# Tuning an antibody Fv against YaaA

The starting design is an antibody Fv directed at the S4 domain-containing protein YaaA. All structures and outcomes here are computed rather than measured, so read each effect on binding as a prediction.

Target sequence: MKEVKISTEYIKLDQFLKWVGVCDTGVDAKHFILDGNVKVNGELELRRGRKLYPEDKVEAGGTQFLVK

Starting design: VH: QVQLQQWGAGLLKPSETLSLTCAVYGGSISDDFWSWIRQPPGKGLEWIGEINFGSFELYNPSLKSRVTMSVDTSKNQFSLKVSSVTAADTAVYFCARRPFKMGIIDVWGKGTTVTVSS VL: QSVLTQPPSASGTPGQRVSISCSGSSSNIGLGSVWWYQQLPGTAPKLLIYSNNKRPSGVPDRFSGSKSGTSASLAISGLRSEDEADYYCAAFDFSLGGRVFGTGTKVTVL

Folding the sequences together gives this model.
């Protein structure tokens, strides 16, 4: 579980994937999400605009992150 | 433009701790992500890990148990430590920047040669 | 075993096209983006390609990248003597949870 601290109230899922460096661009992040590679709190997430708050858990392609 | 200057111990004995430092010029350590990559003699590149000013840390799993990275905001520097070195840790070590808006490593230091005696 | 495998060498004469393969897996190239780096002798690597096929500012358009399935390719068209270097692919590996580099390809200009 990799902890990722945010400085804002939330971060959008597509921005998060770019920020942690698993996707290069917004278009890459959009396709990654729509291809079904992301779970948030254990559930499949297809929305690039999903808001992530502290304590949300993101699984991207098998790598697990905890928003702090 | 961001530029990186790096330094540290060049010759170590087995079981010692490797310690390298990288200074950031033309930018702030608080703005981006900071990486270390190494290259054994005559071999390819191996990503060691990266950190930021905050609490983000991501390490190569094969090295994670021996690697510590840190940021010193007052000096605008970041550092790498590798404990319990062996001859397999002999390499050129590069520090590098990953911009906070991108998933790419775009600026590299010139490298520091570290040799671990046998 | 290396996670991303490249041929150890490739060669061409000036003006020719050289292609370099990068073989990965469903946990890296199959899921995410591919990067390519050029390392001239005695220097640090330089980014050539990101996002599979995009060039940073200052990289000539004779360098191009592509990706298909779990494999990627870098092509150098109009080969020049200054292209003699080592080339590395890179990707995020989602099973390992980190970045990986390919085994490297030495390009020789004949």
């Amino acid at each position: 579980m990799k902890e990722v601290k945010i400085s804002t109230e939330y971060i959008k899922l597509d921005q998060f994937l770019k920020w942690v460096g698993v996707c290069d661009t917004g278009v890459d992040a959009k396709h990654f999400i729509l291809d079904g590679n992301v779970k948030v709190n254990g559930e499949l997430e297809l929305r690039r605009g999903r808001k992530l708050y502290p304590e949300d858990k993101v699984e991207a392609g098998g790598t697990q992150f905890l928003v702090k | 433009q961001v530029q990186l200057q790096q330094w540290g111990a060049g010759l170590l004995k087995p079981s010692e701790t490797l310690s390298l430092t990288c200074a950031v010029y033309g930018g702030s350590i608080s703005d981006d992500f900071w990486s270390w990559i190494r290259q054994p003699p005559g071999k390819g590149l191996e990503w060691i890990g990266e950190i930021n000013f905050g609490s983000f840390e991501l390490y190569n799993p094969s090295l994670k148990s021996r690697v510590t990275m840190s940021v010193d905001t007052s000096k605008n520097q970041f550092s790498l430590k590798v404990s319990s070195v062996t001859a397999a840790d002999t390499a050129v070590y590069f520090c590098a920047r990953r911009p906070f808006k991108m998933g790419i490593i775009d600026v590299w230091g010139k490298g520091t040669t570290v040799t671990v005696s046998s | 075993q290396s996670v991303l495998t490249q041929p150890p060498s490739a060669s061409g004469t000036p003006g020719q096209r050289v292609s370099i393969s990068c073989s990965g897996s469903s946990s890296n190239i199959g899921l995410g983006s591919v990067w390519w780096y050029q390392q001239l002798p005695g220097t640090a690597p330089k980014l050539l390609i990101y996002s599979n096929n995009k060039r940073p500012s200052g990289v000539p358009d004779r360098f191009s990248g592509s990706k298909s399935g779990t494999s990627a390719s870098l092509a150098i068209s109009g080969l020049r003597s200054e292209d003699e270097a080592d080339y590395y692919c890179a990707a995020f590996d989602f099973s390992l949870g980190g970045r990986v580099f390919g085994t490297g390809t030495k390009v020789t200009v004949l």

Binder residues carry H: for the heavy chain or L: for the light chain, and target residues have no prefix. Numbering is sequential along each chain shown.

On the heavy side, H:Phe33 rests against the target's helical Trp19, and H:Arg98 hydrogen-bonds to that residue's backbone. H:Phe56 covers Val4 and Val20, while H:Leu58 lies against Lys2. On the light side, L:Phe94 sits among Val22, Phe32, Ala60 and Gly61. L:Trp35 and L:Ser51 hydrogen-bond to Asp24, and L:Ser33 and L:Ser51 do the same with Asp28.

## Trial 1: H:K101L

Q: Would H:K101L make this antibody worse or better at binding YaaA?

A: Far better, by prediction. H:Lys101 in CDR-H3 has no steady partner, whereas leucine settles against Lys18 and Trp19. A nonpolar side chain plausibly suits the indole ring and the lysine's carbon stem, and it avoids putting positive charges side by side. H:Phe56 also reaches Trp19, H:Arg98 meets Gly21, and the H:Gly103 backbone bonds to Asp24, although L:Ser33 releases Asp28. This variant becomes the parent sequence.

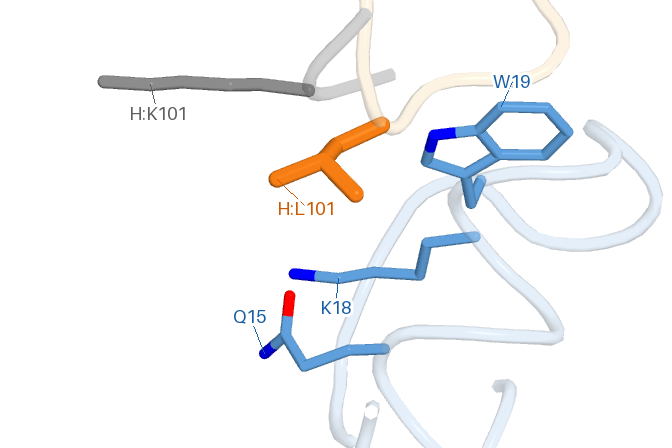
H:K101L, with the old side chain in gray, the new one in orange, and target residues Gln15, Lys18 and Trp19 in blue. Throughout, dashed lines are the polar contacts of just the one model drawn; a bond that most other predictions lack is treated as absent in the text.

## Trial 2: L:Y50W + L:D93R

Q: Can you tell whether L:Y50W + L:D93R damages the interface?

A: Yes, binding likely suffers badly. In the parent sequence, framework residue L:Tyr50 leans on Asp24, and L:Asp93 only grazes Thr63. The variant has no reliable modelled pose. A larger ring might crowd Asp24, or the charge reversal might disturb CDR-L3, but their effects cannot be separated. Neither mutation is kept.

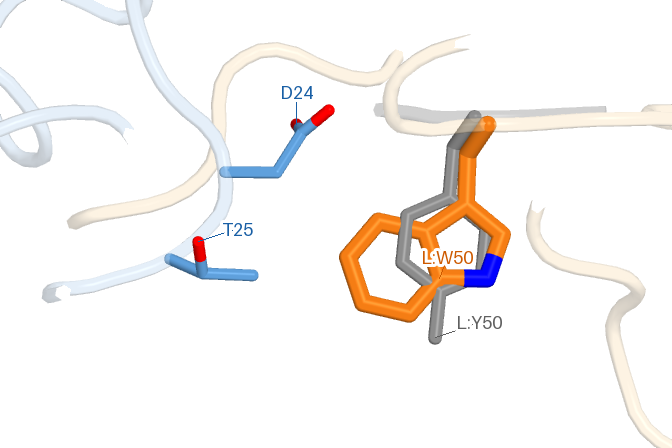
L:Y50W overlaid on the parent's pose, with target residues Asp24 and Thr25.

## Trial 3: H:S55F + H:R98N

Q: How does H:S55F + H:R98N alter the interaction?

A: The predicted interaction is greatly diminished. Beforehand, H:Ser55 in CDR-H2 touches Lys5, while H:Arg98 bonds to the Trp19 backbone and lies against Gly21. The variant cannot be placed with confidence. Asparagine may be too short to stand in for arginine, or phenylalanine too bulky at H:55. The parent sequence stays.

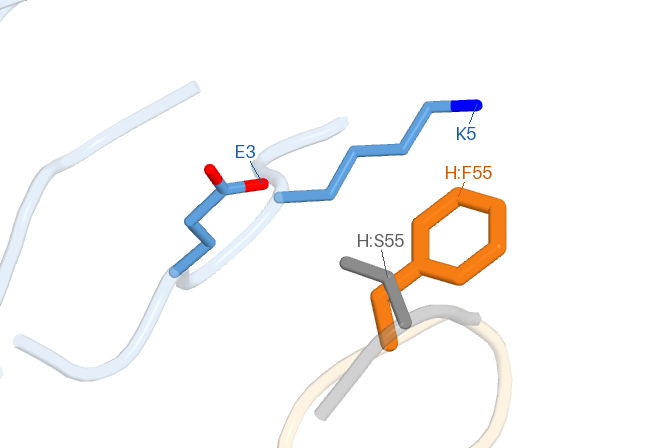
H:S55F with target residues Glu3 and Lys5.

## Trial 4: L:F94L

Q: Would binding be worse or better with L:F94L?

A: Far worse, the prediction says. L:Phe94 in CDR-L3 nestles among Val22, Phe32, Ala60 and Gly61 while its backbone bonds to Thr63. With leucine, no dependable pose emerges. Since leucine is also hydrophobic, the patch probably needs the size and flat face of the ring. Phenylalanine stays.

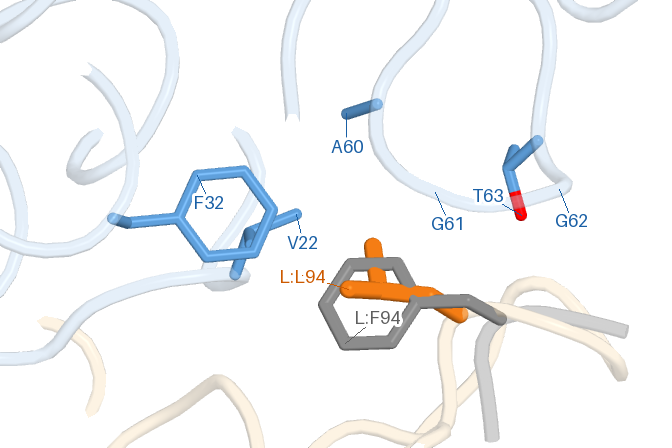
L:F94L with target residues Val22, Phe32 and Ala60 through Thr63.

## Trial 5: H:S55L

Q: Does H:S55L harm the interface?

A: No, binding likely holds about level. Leucine keeps serine's contact with Lys5, adds a backbone-to-backbone hydrogen bond there, and reaches Trp19. Meanwhile H:Phe56 loses Trp19, so the neighbors may simply be trading a contact. The mutation is not carried forward.

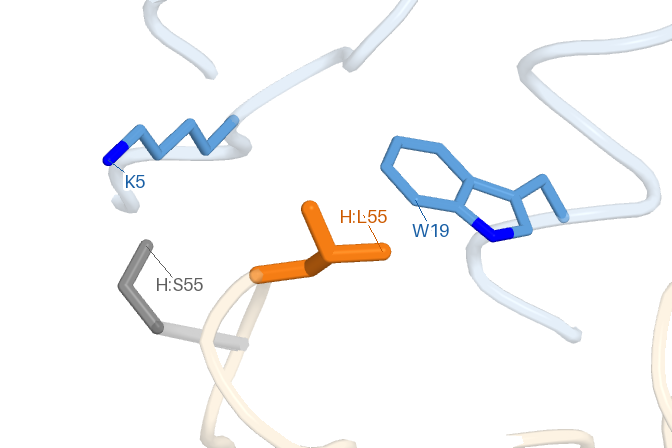
H:S55L with target residues Lys5 and Trp19, the old binder overlaid on the new pose.

## Trial 6: H:G103S

Q: What does H:G103S do to the interaction?

A: It sharply weakens the predicted interaction. H:Gly103 in CDR-H3 bonds to Asp24 through its backbone. Serine also bonds to Asp24 and presses against both it and Gly21, but its neighbors pay: H:Ile104 loses its backbone bond to Asp24, H:Leu101 leaves Lys18, and H:Arg98 leaves Gly21. Despite some light-chain gains, even a small side chain seems to unseat the loop. Glycine is retained.

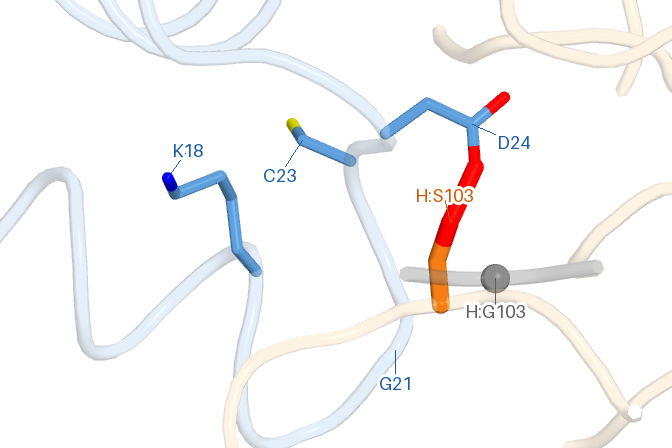
H:G103S with target residues Lys18, Gly21, Cys23 and Asp24.

## Trial 7: H:S55T

Q: Hypothetically, is the antibody a worse or better binder with H:S55T?

A: Neither, as predicted binding is about the same. Threonine exchanges serine's packing against Lys5 for a backbone hydrogen bond to it, and touches Trp19. As with leucine, H:Phe56 gives up Trp19, which may cancel the gain. The parent sequence is unchanged.

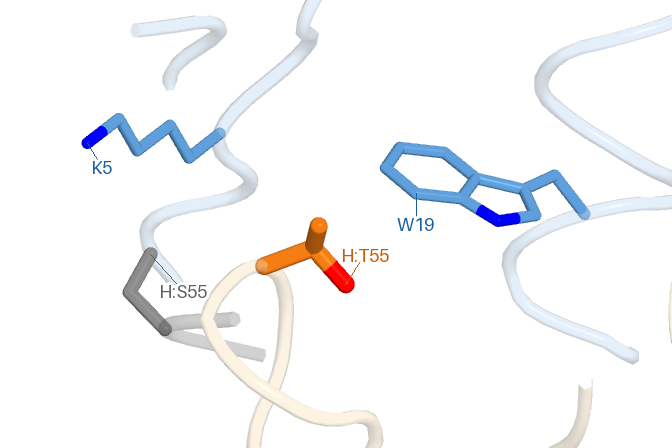
H:S55T with target residues Lys5 and Trp19, the old binder superimposed on the new pose.

## Trial 8: L:F94T

Q: Can you say whether L:F94T hurts the interface?

A: Yes, binding likely suffers heavily, and the model finds no convincing pose. Threonine is small and partly polar, so it presumably cannot cover the surface around Val22 and Phe32 as phenylalanine does. Together with the leucine result, this argues for the aromatic ring, which stays.

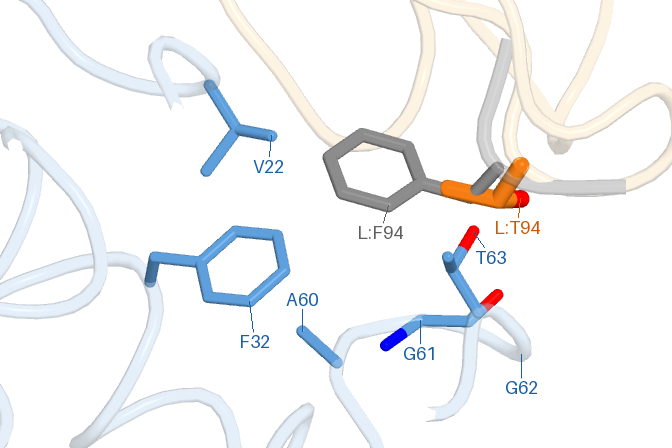
L:F94T overlaid on the parent's pose, with target residues Val22, Phe32 and Ala60 through Thr63.

## Trial 9: H:I104V

Q: How does H:I104V change the interaction?

A: It leaves the predicted interaction essentially unaltered. Both residues bond to Asp24 through the backbone, which probably explains why trimming a methyl group matters little at this CDR-H3 position. Shifts elsewhere, including a new H:Gly103 backbone bond to Cys23 and a lost contact between L:Leu31 and Gly61, bring no clear net change. Isoleucine remains.

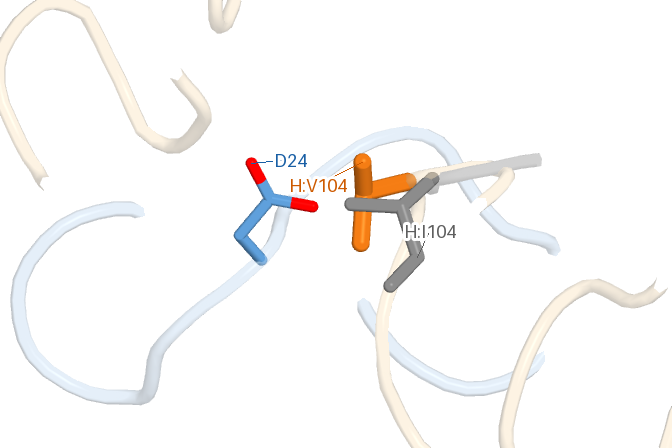
H:I104V with target residue Asp24.

## Trial 10: H:F33R

Q: Would H:F33R leave binding worse or better?

A: Much worse, in the model. Arginine at this CDR-H1 position still lies against Trp19, as phenylalanine does, and even bonds to its backbone. However, H:Phe56 loses Trp19 and H:Arg98 loses Gly21. A long, charged side chain may disrupt the packing around the indole by more than a hydrogen bond can repay. The mutation is dropped.

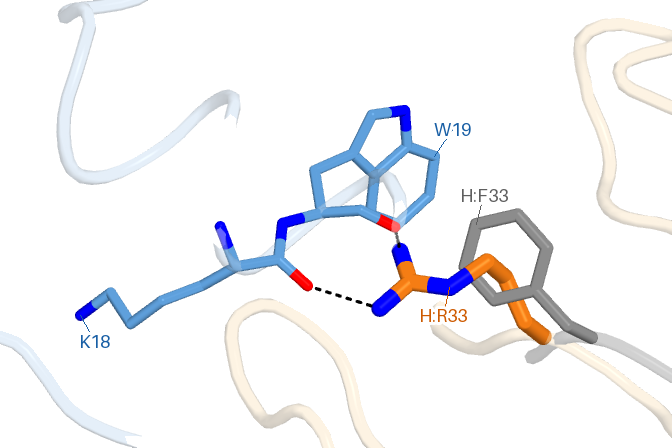
H:F33R with target residues Lys18 and Trp19.

## Trial 11: H:L58E

Q: Is the interface damaged by H:L58E?

A: Yes, binding is expected to fall steeply. Glutamate in CDR-H2 keeps leucine's contact with Lys2 and adds a salt bridge to it. Yet H:Phe56 parts from Trp19, H:Arg98 from Gly21, and H:Leu101 from Lys18. The ion pair may not cover the cost of stripping water from a carboxylate and loosening that packing. The parent sequence stands.

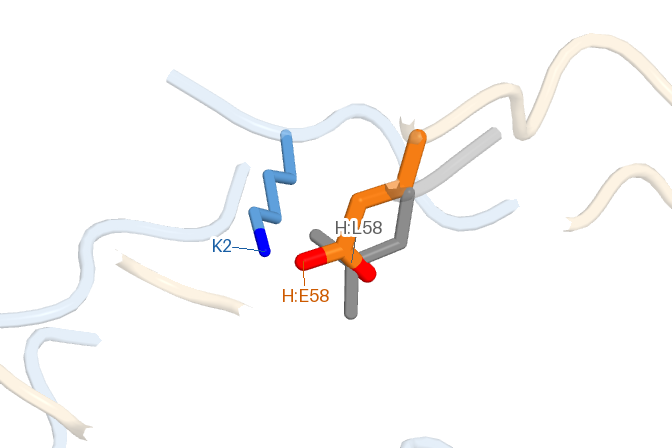
H:L58E with target residue Lys2.

## Trial 12: H:F33V

Q: What effect does H:F33V have on the interaction?

A: The predicted interaction is enhanced. Valine preserves the contact with Trp19, while H:Asn52 now reaches that residue too and H:Ser55 hydrogen-bonds to the Lys5 backbone. A compact nonpolar side chain may let CDR-H2 settle closer than either phenylalanine or arginine allows. The mutation joins H:K101L in the parent sequence.

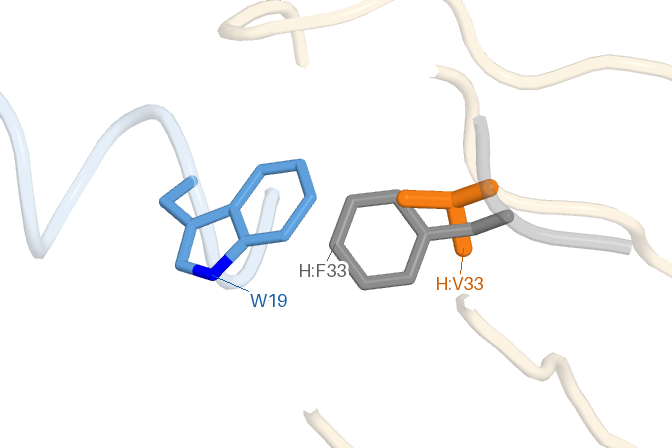
H:F33V with target residue Trp19.

## Trial 13: H:D31A + L:L31D

Q: Would H:D31A + L:L31D make for worse or better binding?

A: Far worse, as computed, with no trustworthy pose. In the parent sequence, H:Asp31 only brushes Trp19, while L:Leu31 in CDR-L1 rests on Gly61. Placing a charge beside the patch that holds L:Phe94 is a plausible cause, though this trial isolates neither mutation. Both are set aside.

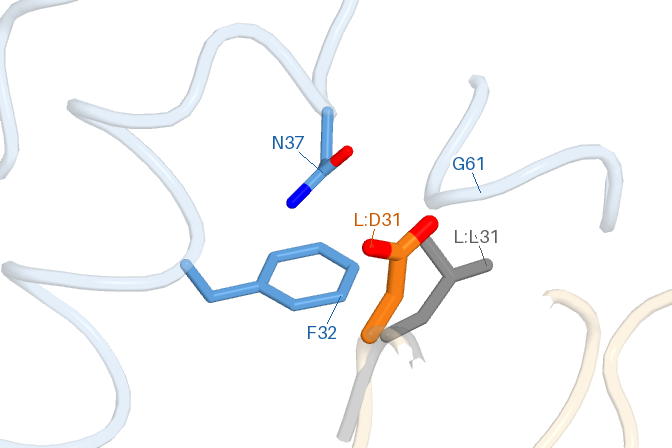
L:L31D overlaid on the parent's pose, with target residues Phe32, Asn37 and Gly61.

## Trial 14: H:D31I

Q: Can you tell whether H:D31I impairs the interface?

A: Binding likely holds, with little change either way. Aspartate and isoleucine both just skim Trp19, suggesting a tolerant position at the rim. That points toward L:L31D as the trouble in the previous trial, although alanine alone is untested here. The parent sequence keeps aspartate.

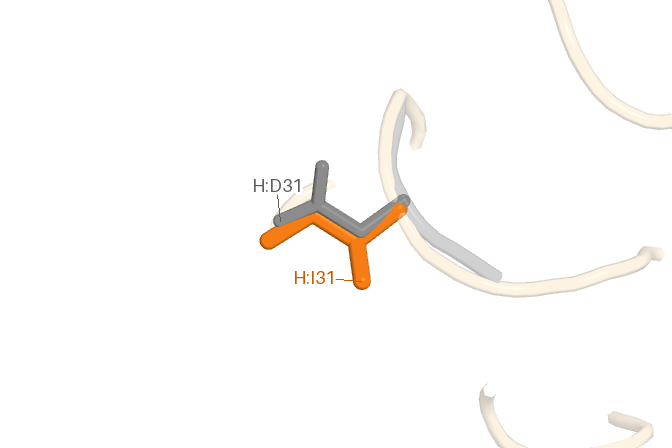
H:D31I, with no target residue near enough to be drawn.

## Trial 15: H:G103K

Q: How does H:G103K affect the interaction?

A: The modelled interaction is severely diminished. In the current parent sequence, the H:Gly103 backbone bonds to Cys23 and Asp24. With lysine, the binder's placement becomes uncertain. As serine also fares poorly, the likeliest reading is that this close approach needs glycine's small size or backbone freedom. Lysine is not adopted.

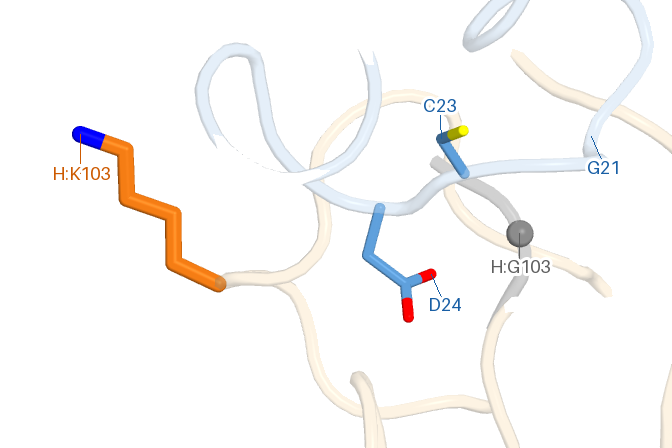
H:G103K overlaid on the parent's pose, with target residues Gly21, Cys23 and Asp24.

## Trial 16: H:L58M + H:F100A

Q: Would the antibody bind worse or better with H:L58M + H:F100A?

A: Better, by prediction. Methionine keeps leucine's contact with Lys2 and extends to Val20 and Phe65, nonpolar partners that plausibly suit its flexible chain more than they would glutamate. Alanine in CDR-H3 gives up most of H:Phe100's contact with Trp19. The L:Gly97 backbone gains a bond to Lys2, while H:Val33 loses Trp19, H:Arg98 loses Gly21, and H:Gly103 loses Cys23. Neither mutation can be credited alone, and both are kept.

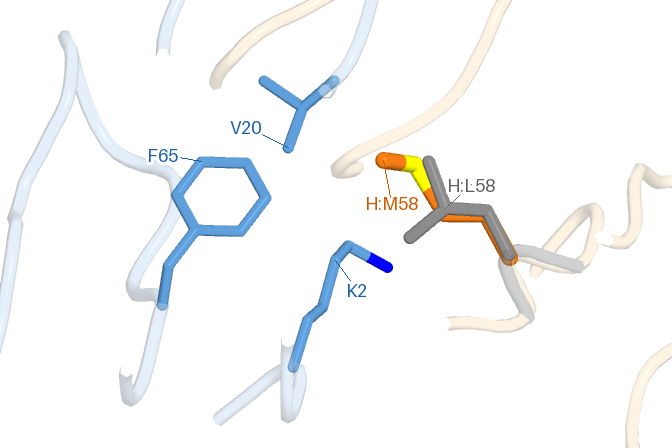
H:L58M with target residues Lys2, Val20 and Phe65.

## The resulting design: H:F33V + H:L58M + H:F100A + H:K101L

This is the best design of the series. It is predicted to bind far better than the start, and its interface is modelled with confidence.

Final design: VH: QVQLQQWGAGLLKPSETLSLTCAVYGGSISDDVWSWIRQPPGKGLEWIGEINFGSFEMYNPSLKSRVTMSVDTSKNQFSLKVSSVTAADTAVYFCARRPALMGIIDVWGKGTTVTVSS VL: QSVLTQPPSASGTPGQRVSISCSGSSSNIGLGSVWWYQQLPGTAPKLLIYSNNKRPSGVPDRFSGSKSGTSASLAISGLRSEDEADYYCAAFDFSLGGRVFGTGTKVTVL

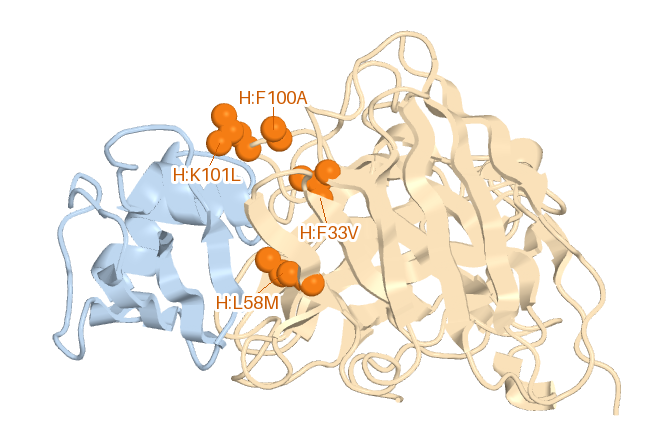
The whole final complex, with the target in pale blue, the binder in pale orange, and side chains that differ from the start as orange spheres.

## What YaaA wants from a binder

The predictions favor nonpolar cover for the helical stretch from Lys18 to Val20 and the nearby strands. H:Leu101 takes Lys18 and Trp19, H:Phe56 spans Val4, Trp19 and Val20, and H:Asn52 and H:Ser55 close in on Trp19. Compact valine is preferred at H:33, and methionine at H:58 is favored together with alanine at H:100. The patch formed by Val22, Phe32, Ala60 and Gly61 appears to need the ring of L:Phe94.

Asp24 calls for hydrogen-bond partners, supplied by L:Trp35 and the backbones of H:Gly103, H:Ile104 and L:Ser51, with glycine strongly preferred at H:103. The single mutations tried at H:31, H:55 and H:104 make little predicted difference.

The models disfavor a side chain at H:103, a smaller residue at L:94, and the charged residues seen at H:33, H:58 and H:101. On this surface, an added hydrogen bond or salt bridge is not expected to help when the surrounding packing is lost with it.